# Shaping a minibinder against a MerR family regulator

A cysteine, flanked by a histidine and an isoleucine, lay at the heart of a mostly helical site on a MerR family transcriptional regulator from Actinomycetes. Nonpolar side chains surrounded it, with charged ones farther out. The binder was a helical protein of 83 residues.

Target sequence, possibly one domain of the protein: MRIGELARRTGISARMLRYYEEQGLIAPQRGDNGYRGYDEALIERAEKIRCFLDAGVPTRAIAPMLHCIERSHEVIPGTASELRAMLVRDRMTERIDSLERNRTALTDLIHTMDREEARTTTPA

Starting binder: MMSLSELEEKAREYMKKMDKVKSIEELKEFEDEMFAEHGKQAAVLGFFMVEKFYDDIDNPDTPPEIKESAKKNIELLTELSKQ

Predicted structure:
């Protein structure tokens, strides 16, 4: 299929799909007439890439992580969906934890500023 | 079946063992052993290891030899992913 059809089938923009290609995450195949084509298998792969990006996985980490999922599918059929769900949950948890730490640090800073203001405004 | 916390700790053990892996063929053998021992959880170990390799690369305080090993491991995994 052409990149426009892949975009329609996956809901991923052609611009993003070309970005995935530039990053080495997908590869076109030559069709019978020598034109570039995209295999049906790339639908599932593109959807996996989108899932990793939505989970906050850096683009550079996606290729080695895709390898892990695809390797497990070869050894233990049906594993890929479970691993994807676990990865997304873990990345979301890490994002939540990071935000909570930042909020706590800011709260502590605000309390420190309040003590300094109270100390400097205390009548002598 | 190990918990996520136990898998994360186990991943650190495999990261040390992977320092000895120098080729794609050695990486395939390394992965085969992980899958033989842990089944589907070997892929979760792989996710933790990739995250930890990039943590080492990004941390300015990481000793250079550890950064270089982490970069080598990521390069091997990425190259294998293209086969």
């Amino acid at each position: 299929m052409r990149i426009g059809e892949l975009a329609r089938r996956t809901g991923i923009s052609a611009r993003m799909l070309r970005y995935y290609e530039e990053q080495g995450l997908i590869a076109p195949q030559r069709g019978d007439n020598g034109y570039r084509g995209y295999d049906e298998a790339l639908i599932e792969r593109a959807e996996k890439i989108r899932c990793f990006l939505d989970a906050g996985v850096p683009t550079r980490a996606i290729a080695p992580m895709l390898h892990c999922i695809e390797r497990s599918h070869e050894v233990i059929p049906g594993t890929a969906s479970e691993l994807r769900a676990m990865l997304v949950r873990d990345r979301m948890t890490e994002r939540i934890d990071s935000l909570e730490r930042n909020r706590t640090a800011l709260t502590d800073l605000i309390h420190t500023m309040d003590r300094e203001e109270a100390r400097t405004t205390t009548p002598a | 079946m190990m918990s996520l916390s136990e898998l994360e700790e186990k991943a650190r053990e495999y990261m040390k063992k992977m320092d000895k892996v120098k080729s794609i063929e050695e990486l395939k053998e390394f992965e085969d052993e992980m899958f033989a021992e842990h089944g589907k959880q070997a892929a979760v170990l792989g996710f933790f290891m990739v995250e930890k390799f990039y943590d080492d690369i990004d941390n300015p305080d990481t000793p250079p030899e550890i950064k270089e090993s982490a970069k080598k491991n990521i390069e091997l995994l990425t190259e294998l992913s293209k086969q």

In the starting model, the binder's third helix lay across the site, with A43, F47 and V50 against a target patch that included P64, M65, C68 and L83. The second and fourth helices flanked it, meeting the target around H67.

All structures and binding effects described here were computed, and only experiments could confirm them. Each variant was compared with its parent, the best design up to that point.

## 1. Positions 54 and 80

Y to R at position 54, together with L to Q at position 80, was predicted to disfavor complex formation. In the third helix, Y54 had rested against the target's R60 and A61 and hydrogen-bonded to the R60 backbone. In the fourth, L80 had touched the target's H67. The variant could not be placed reliably. Charge repulsion from R60 or lost nonpolar contact could explain this, but neither mutation was tested alone.

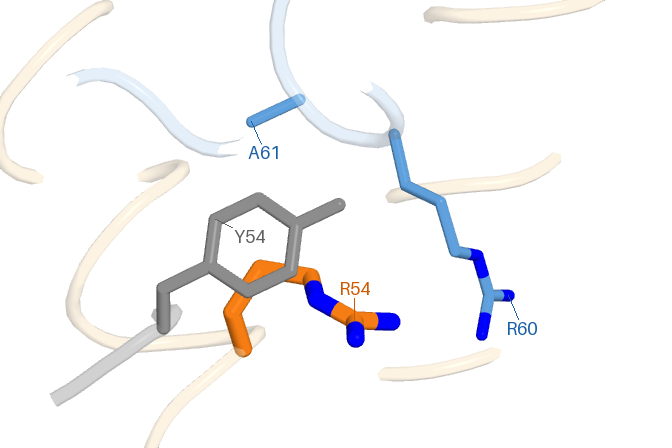
Y to R at position 54 near target R60 and A61, with the old side chain gray, the new one orange and target residues blue. The close-ups each come from a single predicted structure, whose polar contacts are dashed; the discussion ignores those that don't recur across predictions.

## 2. Position 43

With A to L at position 43, binding was predicted to stay flat. This third-helix alanine had touched the target's C68 and L83. Leucine kept C68 but exchanged L83 for I69 and M86. The patch apparently had room for a larger nonpolar group without rewarding it, and the parent was retained.

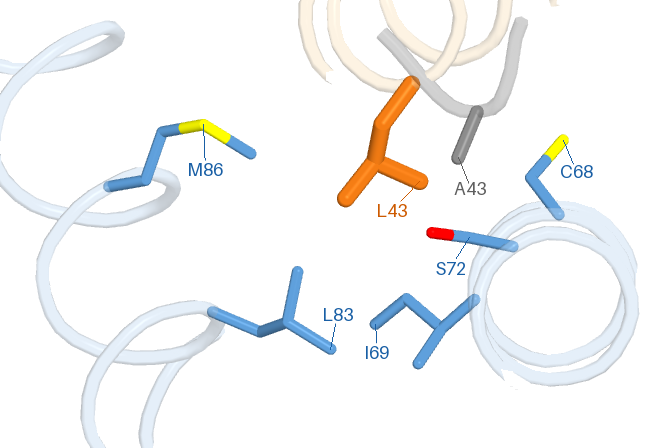
A to L at position 43, with target C68, I69, S72, L83 and M86.

## 3. Position 51

For E to I at position 51, the computed effect on binding was favorable. The third-helix glutamate had formed a salt bridge with the target's R91, but also lay near the like charge of E94. Isoleucine instead met the target's P58. The binder shifted, bringing its F35 onto the target's C68 and giving up the bridge from its E31 to R71. Replacing a conflicted charge with a nonpolar contact plausibly outweighed the lost bridges. This variant became the parent.

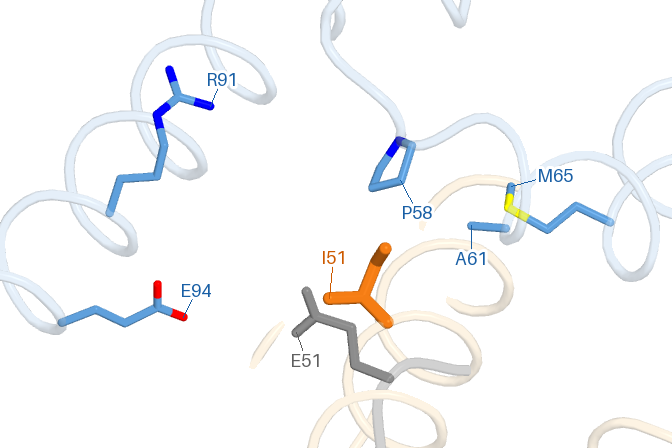
E to I at position 51, with target P58, A61, M65, R91 and E94.

## 4. Position 35

After F to Y at position 35, the binder was predicted to bind more loosely. F35, in the second helix, had lain against the target's C68 and R71, whereas the tyrosine variant had no dependable placement. Tyrosine adds only a hydroxyl, which may have been crowded or left without a hydrogen-bond partner.

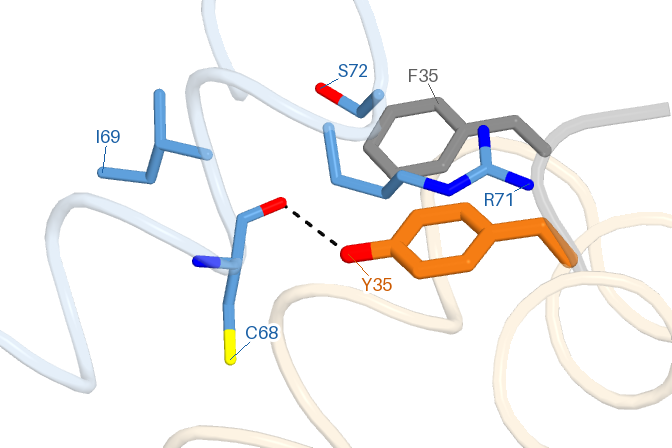
F to Y at position 35, with target C68, I69, R71 and S72.

## 5. Position 74

Our calculations indicated that I to V at position 74 disfavored complex formation. The binder's I74, in the fourth helix, had only grazed the target's P64, yet removing one methylene left the binding arrangement uncertain. So faint a contact did not readily explain the result.

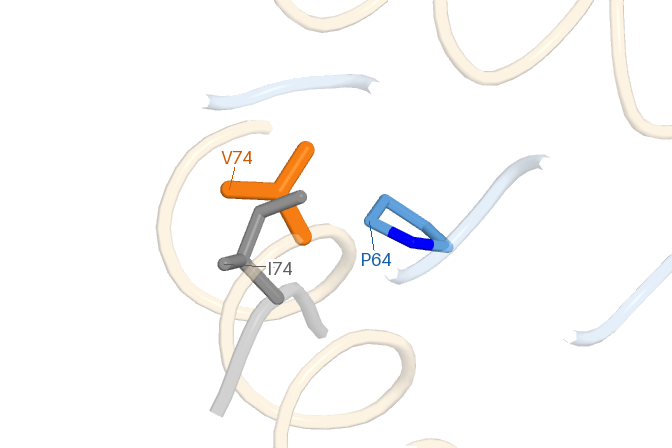
I to V at position 74, with target P64.

## 6. Position 40

K to P at position 40 was expected to weaken the complex. In the parent, this lysine near the start of the third helix formed a salt bridge with the target's E74. Proline merely brushed the target's I76, and the binder's S81 lost a hydrogen bond to the P64 backbone. Removing the positive charge was a plausible cause, although proline also constrains the backbone.

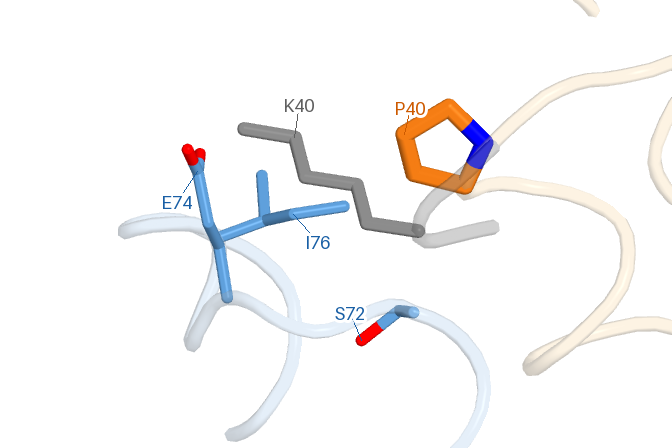
K to P at position 40, with target S72, E74 and I76.

## 7. Position 74

When I to M at position 74 was applied, predicted binding went down. Methionine made fuller contact with the target's P64 than isoleucine had, but the binder's S81 lost its hydrogen bonds to the backbone of A63 and P64, and F35 left C68. With both a shorter and a longer replacement faring worse, isoleucine's particular shape may have helped seat the fourth helix.

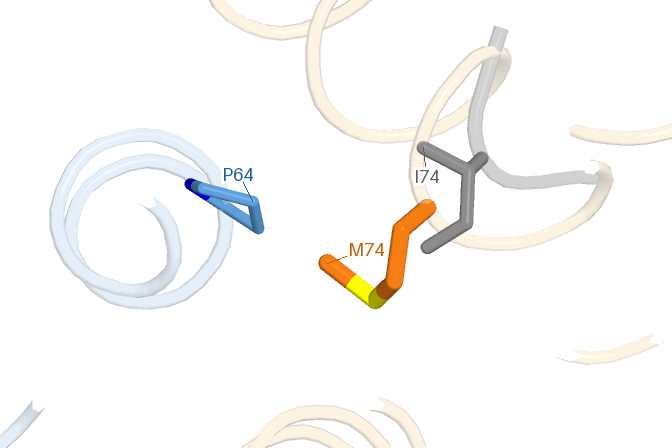
I to M at position 74, with target P64.

## 8. Position 32

For D to E at position 32, the modelled effect on binding was strongly unfavorable. D32, in the second helix, had formed a salt bridge with the target's R71, and the glutamate variant could not be positioned with any certainty. Because the charge was unchanged, the bridge seemed to depend on aspartate's shorter reach.

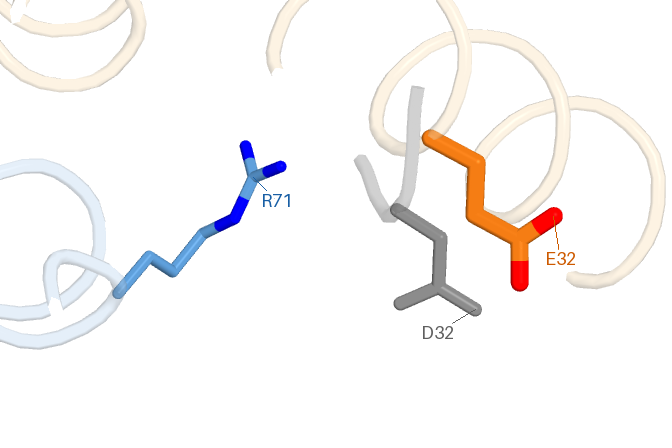
D to E at position 32, with target R71.

## 9. Position 35

After F to Q at position 35, the binder was expected to hold less tightly. Glutamine removed the ring that had covered the target's C68 and R71, and no trustworthy arrangement emerged. Together with the tyrosine result, this suggested that the spot suited a wholly nonpolar side chain.

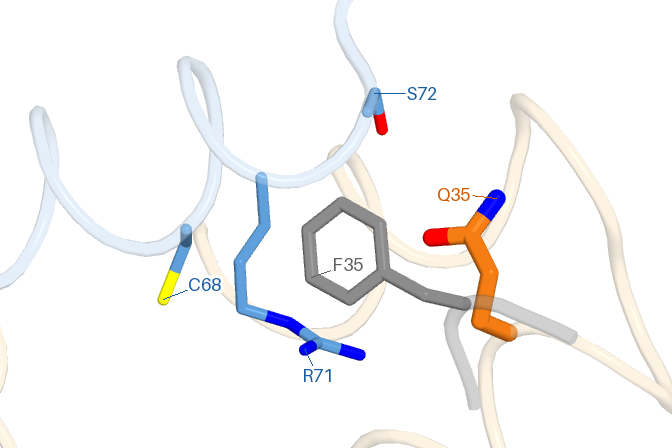
F to Q at position 35, with target C68, R71 and S72.

## 10. Position 40

Our calculations indicated that K to R at position 40 was roughly neutral toward complex formation. Arginine stayed against the target's E74, though without lysine's salt bridge, and also reached I76. A long, positive side chain near that glutamate appeared sufficient. The parent kept its lysine.

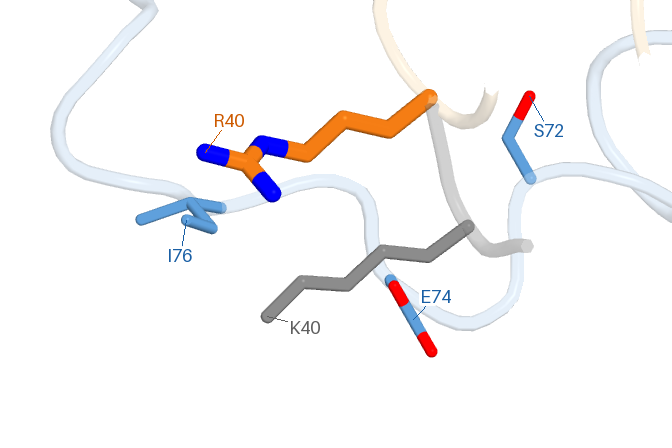
K to R at position 40, with target S72, E74 and I76.

## 11. Position 50

V to K at position 50 was predicted to disfavor complex formation by a wide margin. This third-helix valine had nestled among the target's A61, P64 and M65. With lysine, no credible complex was found, probably because a long, charged side chain would have to shed its water to enter a small nonpolar hollow.

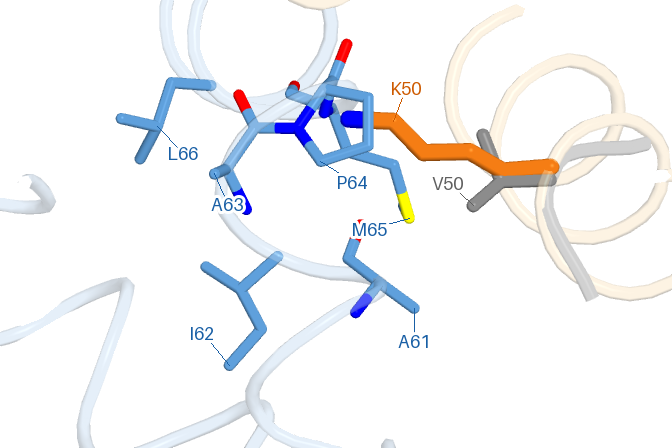
V to K at position 50, with the variant laid onto the earlier design's pose beside target A61, I62, A63, P64, M65 and L66.

## 12. Position 40

With K to Y at position 40, computed binding fell. Tyrosine could not replace lysine's salt bridge to the target's E74, and the variant's placement was unreliable. Of the replacements tried here, only arginine had matched the parent, consistent with a preference for positive charge.

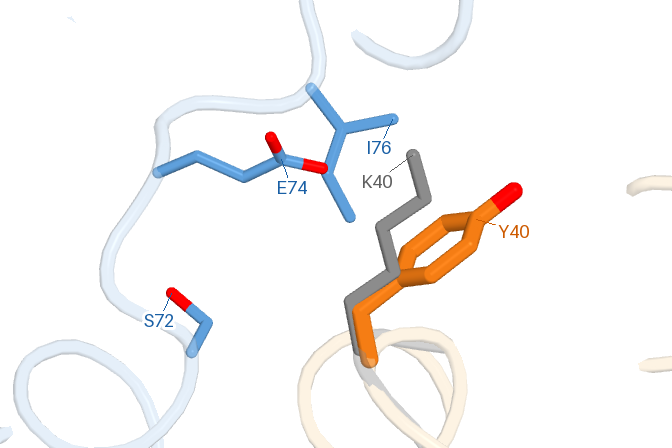
K to Y at position 40, with the variant laid onto the earlier design's pose beside target S72, E74 and I76.

## 13. Position 44

For V to M at position 44, the predicted effect on binding was favorable. In the third helix, valine had touched the target's T79, whereas methionine extended to E82, L83 and M86. The first helix also engaged further, with the binder's S5 hydrogen-bonding to R89 and its L7 meeting M86. A longer, flexible nonpolar chain presumably fitted this stretch of target helix better. The mutation was carried forward alongside I51.

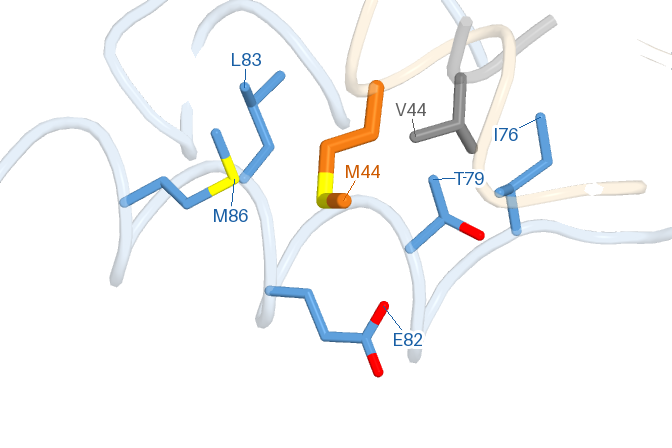
V to M at position 44, with target I76, T79, E82, L83 and M86.

## 14. Position 4

After L to E at position 4, the binder was predicted to bind more weakly. L4, in the first helix, had leaned on the target's E82 and M86, but glutamate found no lasting partner. The binder shifted, and its S5, L7 and E8 lost their contacts with R89 and M86. A negative charge beside E82 may have driven this helix away.

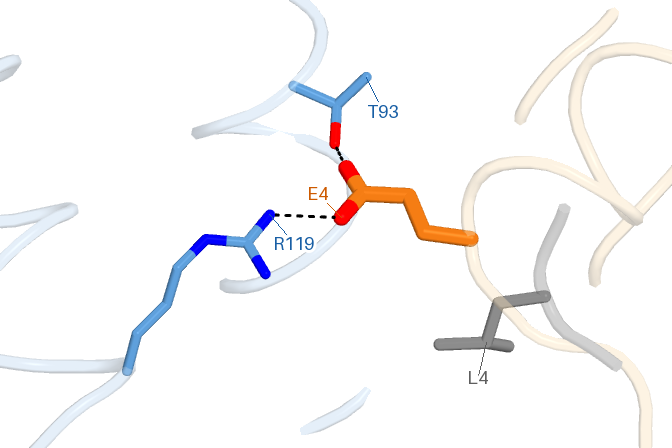
L to E at position 4, with the old binder laid onto the new pose and target T93 and R119 drawn.

## 15. Position 31

Our calculations indicated that E to R at position 31 strongly disfavored complex formation. The second-helix glutamate had hydrogen-bonded to the target's H67. Arginine still touched H67, but lost that bond and brought a positive charge close to the target's R71. First-helix contacts with M86 and R89 disappeared too. Repulsion and the missing hydrogen bond were both plausible contributors.

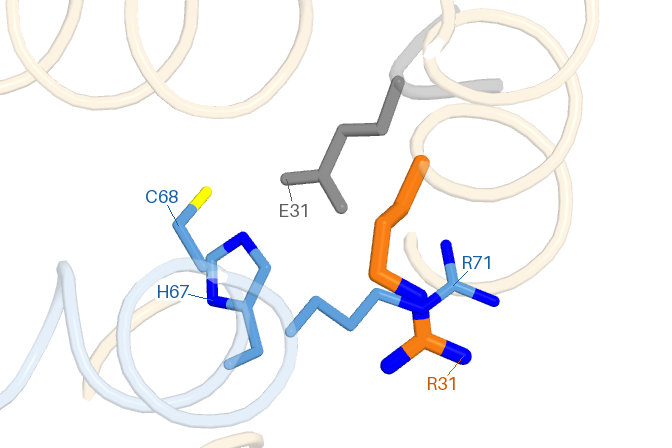
E to R at position 31, with target H67, C68 and R71.

## 16. Positions 1 and 47

M to N at position 1, combined with F to I at position 47, was expected to weaken binding. The binder's terminal M1 had only skimmed the target's E82, and asparagine made no persistent contact. In the third helix, F47 had reached the target's F52, V57, I62, M65, I69 and L83. Isoleucine lost V57 and I62, and the binder shifted. An underfilled pocket was a reasonable explanation, though the mutations were not separated.

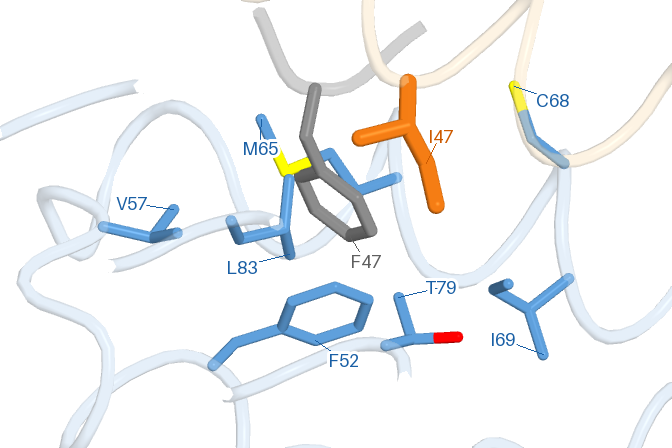
F to I at position 47, with target F52, V57, M65, C68, I69, T79 and L83.

## 17. Positions 48 and 55

When F to I at position 48 and D to R at position 55 were applied together, predicted binding went up. Both lay in the third helix. F48 had touched the target's M86 and D90, and isoleucine kept only M86. D55 had bridged to the target's R91 while sitting near the like charge of E94. Arginine instead formed a salt bridge with D90 and lay against T93, and the binder shifted. Better charge matching may have helped, but credit belonged to the pair, and both were kept.

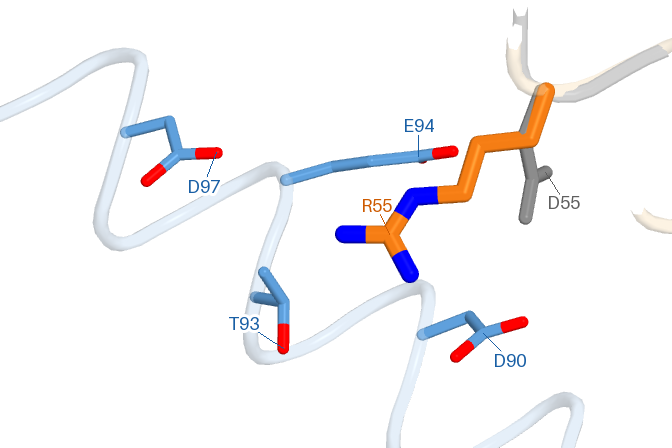
D to R at position 55, with the old binder laid onto the new pose and target D90, T93, E94 and D97 drawn.

## What the target favored

The best design combined E to I at position 51, V to M at position 44, F to I at position 48 and D to R at position 55. It was predicted to bind far better than the starting design, with a confidently modelled interface.

Final binder: MMSLSELEEKAREYMKKMDKVKSIEELKEFEDEMFAEHGKQAAMLGFIMVIKFYRDIDNPDTPPEIKESAKKNIELLTELSKQ

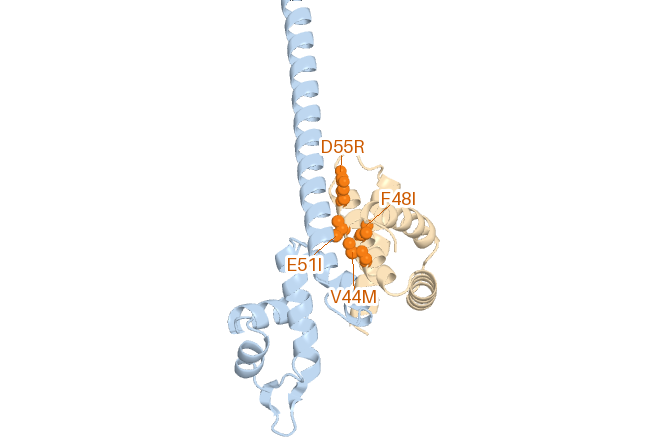
The whole final complex, with the target pale blue, the binder pale orange and side chains differing from the start as orange spheres.

The predictions favored a nonpolar face on the binder's third helix. F47 sat among the target's F52, M65, C68, I69 and L83, and compact V50 fitted beside P64. M44 met L83, while I51 finally lay against M65, M86 and L87. Around this core, the models preferred phenylalanine at binder position 35, isoleucine at 74 and leucine over glutamate at 4.

At the rim, they favored glutamate at binder position 31 for the target's H67, aspartate at 32 for R71, and lysine or arginine at 40. Support for I48 and R55, and for retaining F47, Y54 and L80, came from paired mutations and was less direct.

The predictions argued against charge at binder position 50, polar groups at 35, positive charge facing the target's R71, and acids near its E82 or E94. Even conservative swaps at binder positions 32, 35 and 74 were predicted to weaken binding, so length and shape appeared to matter alongside chemical class.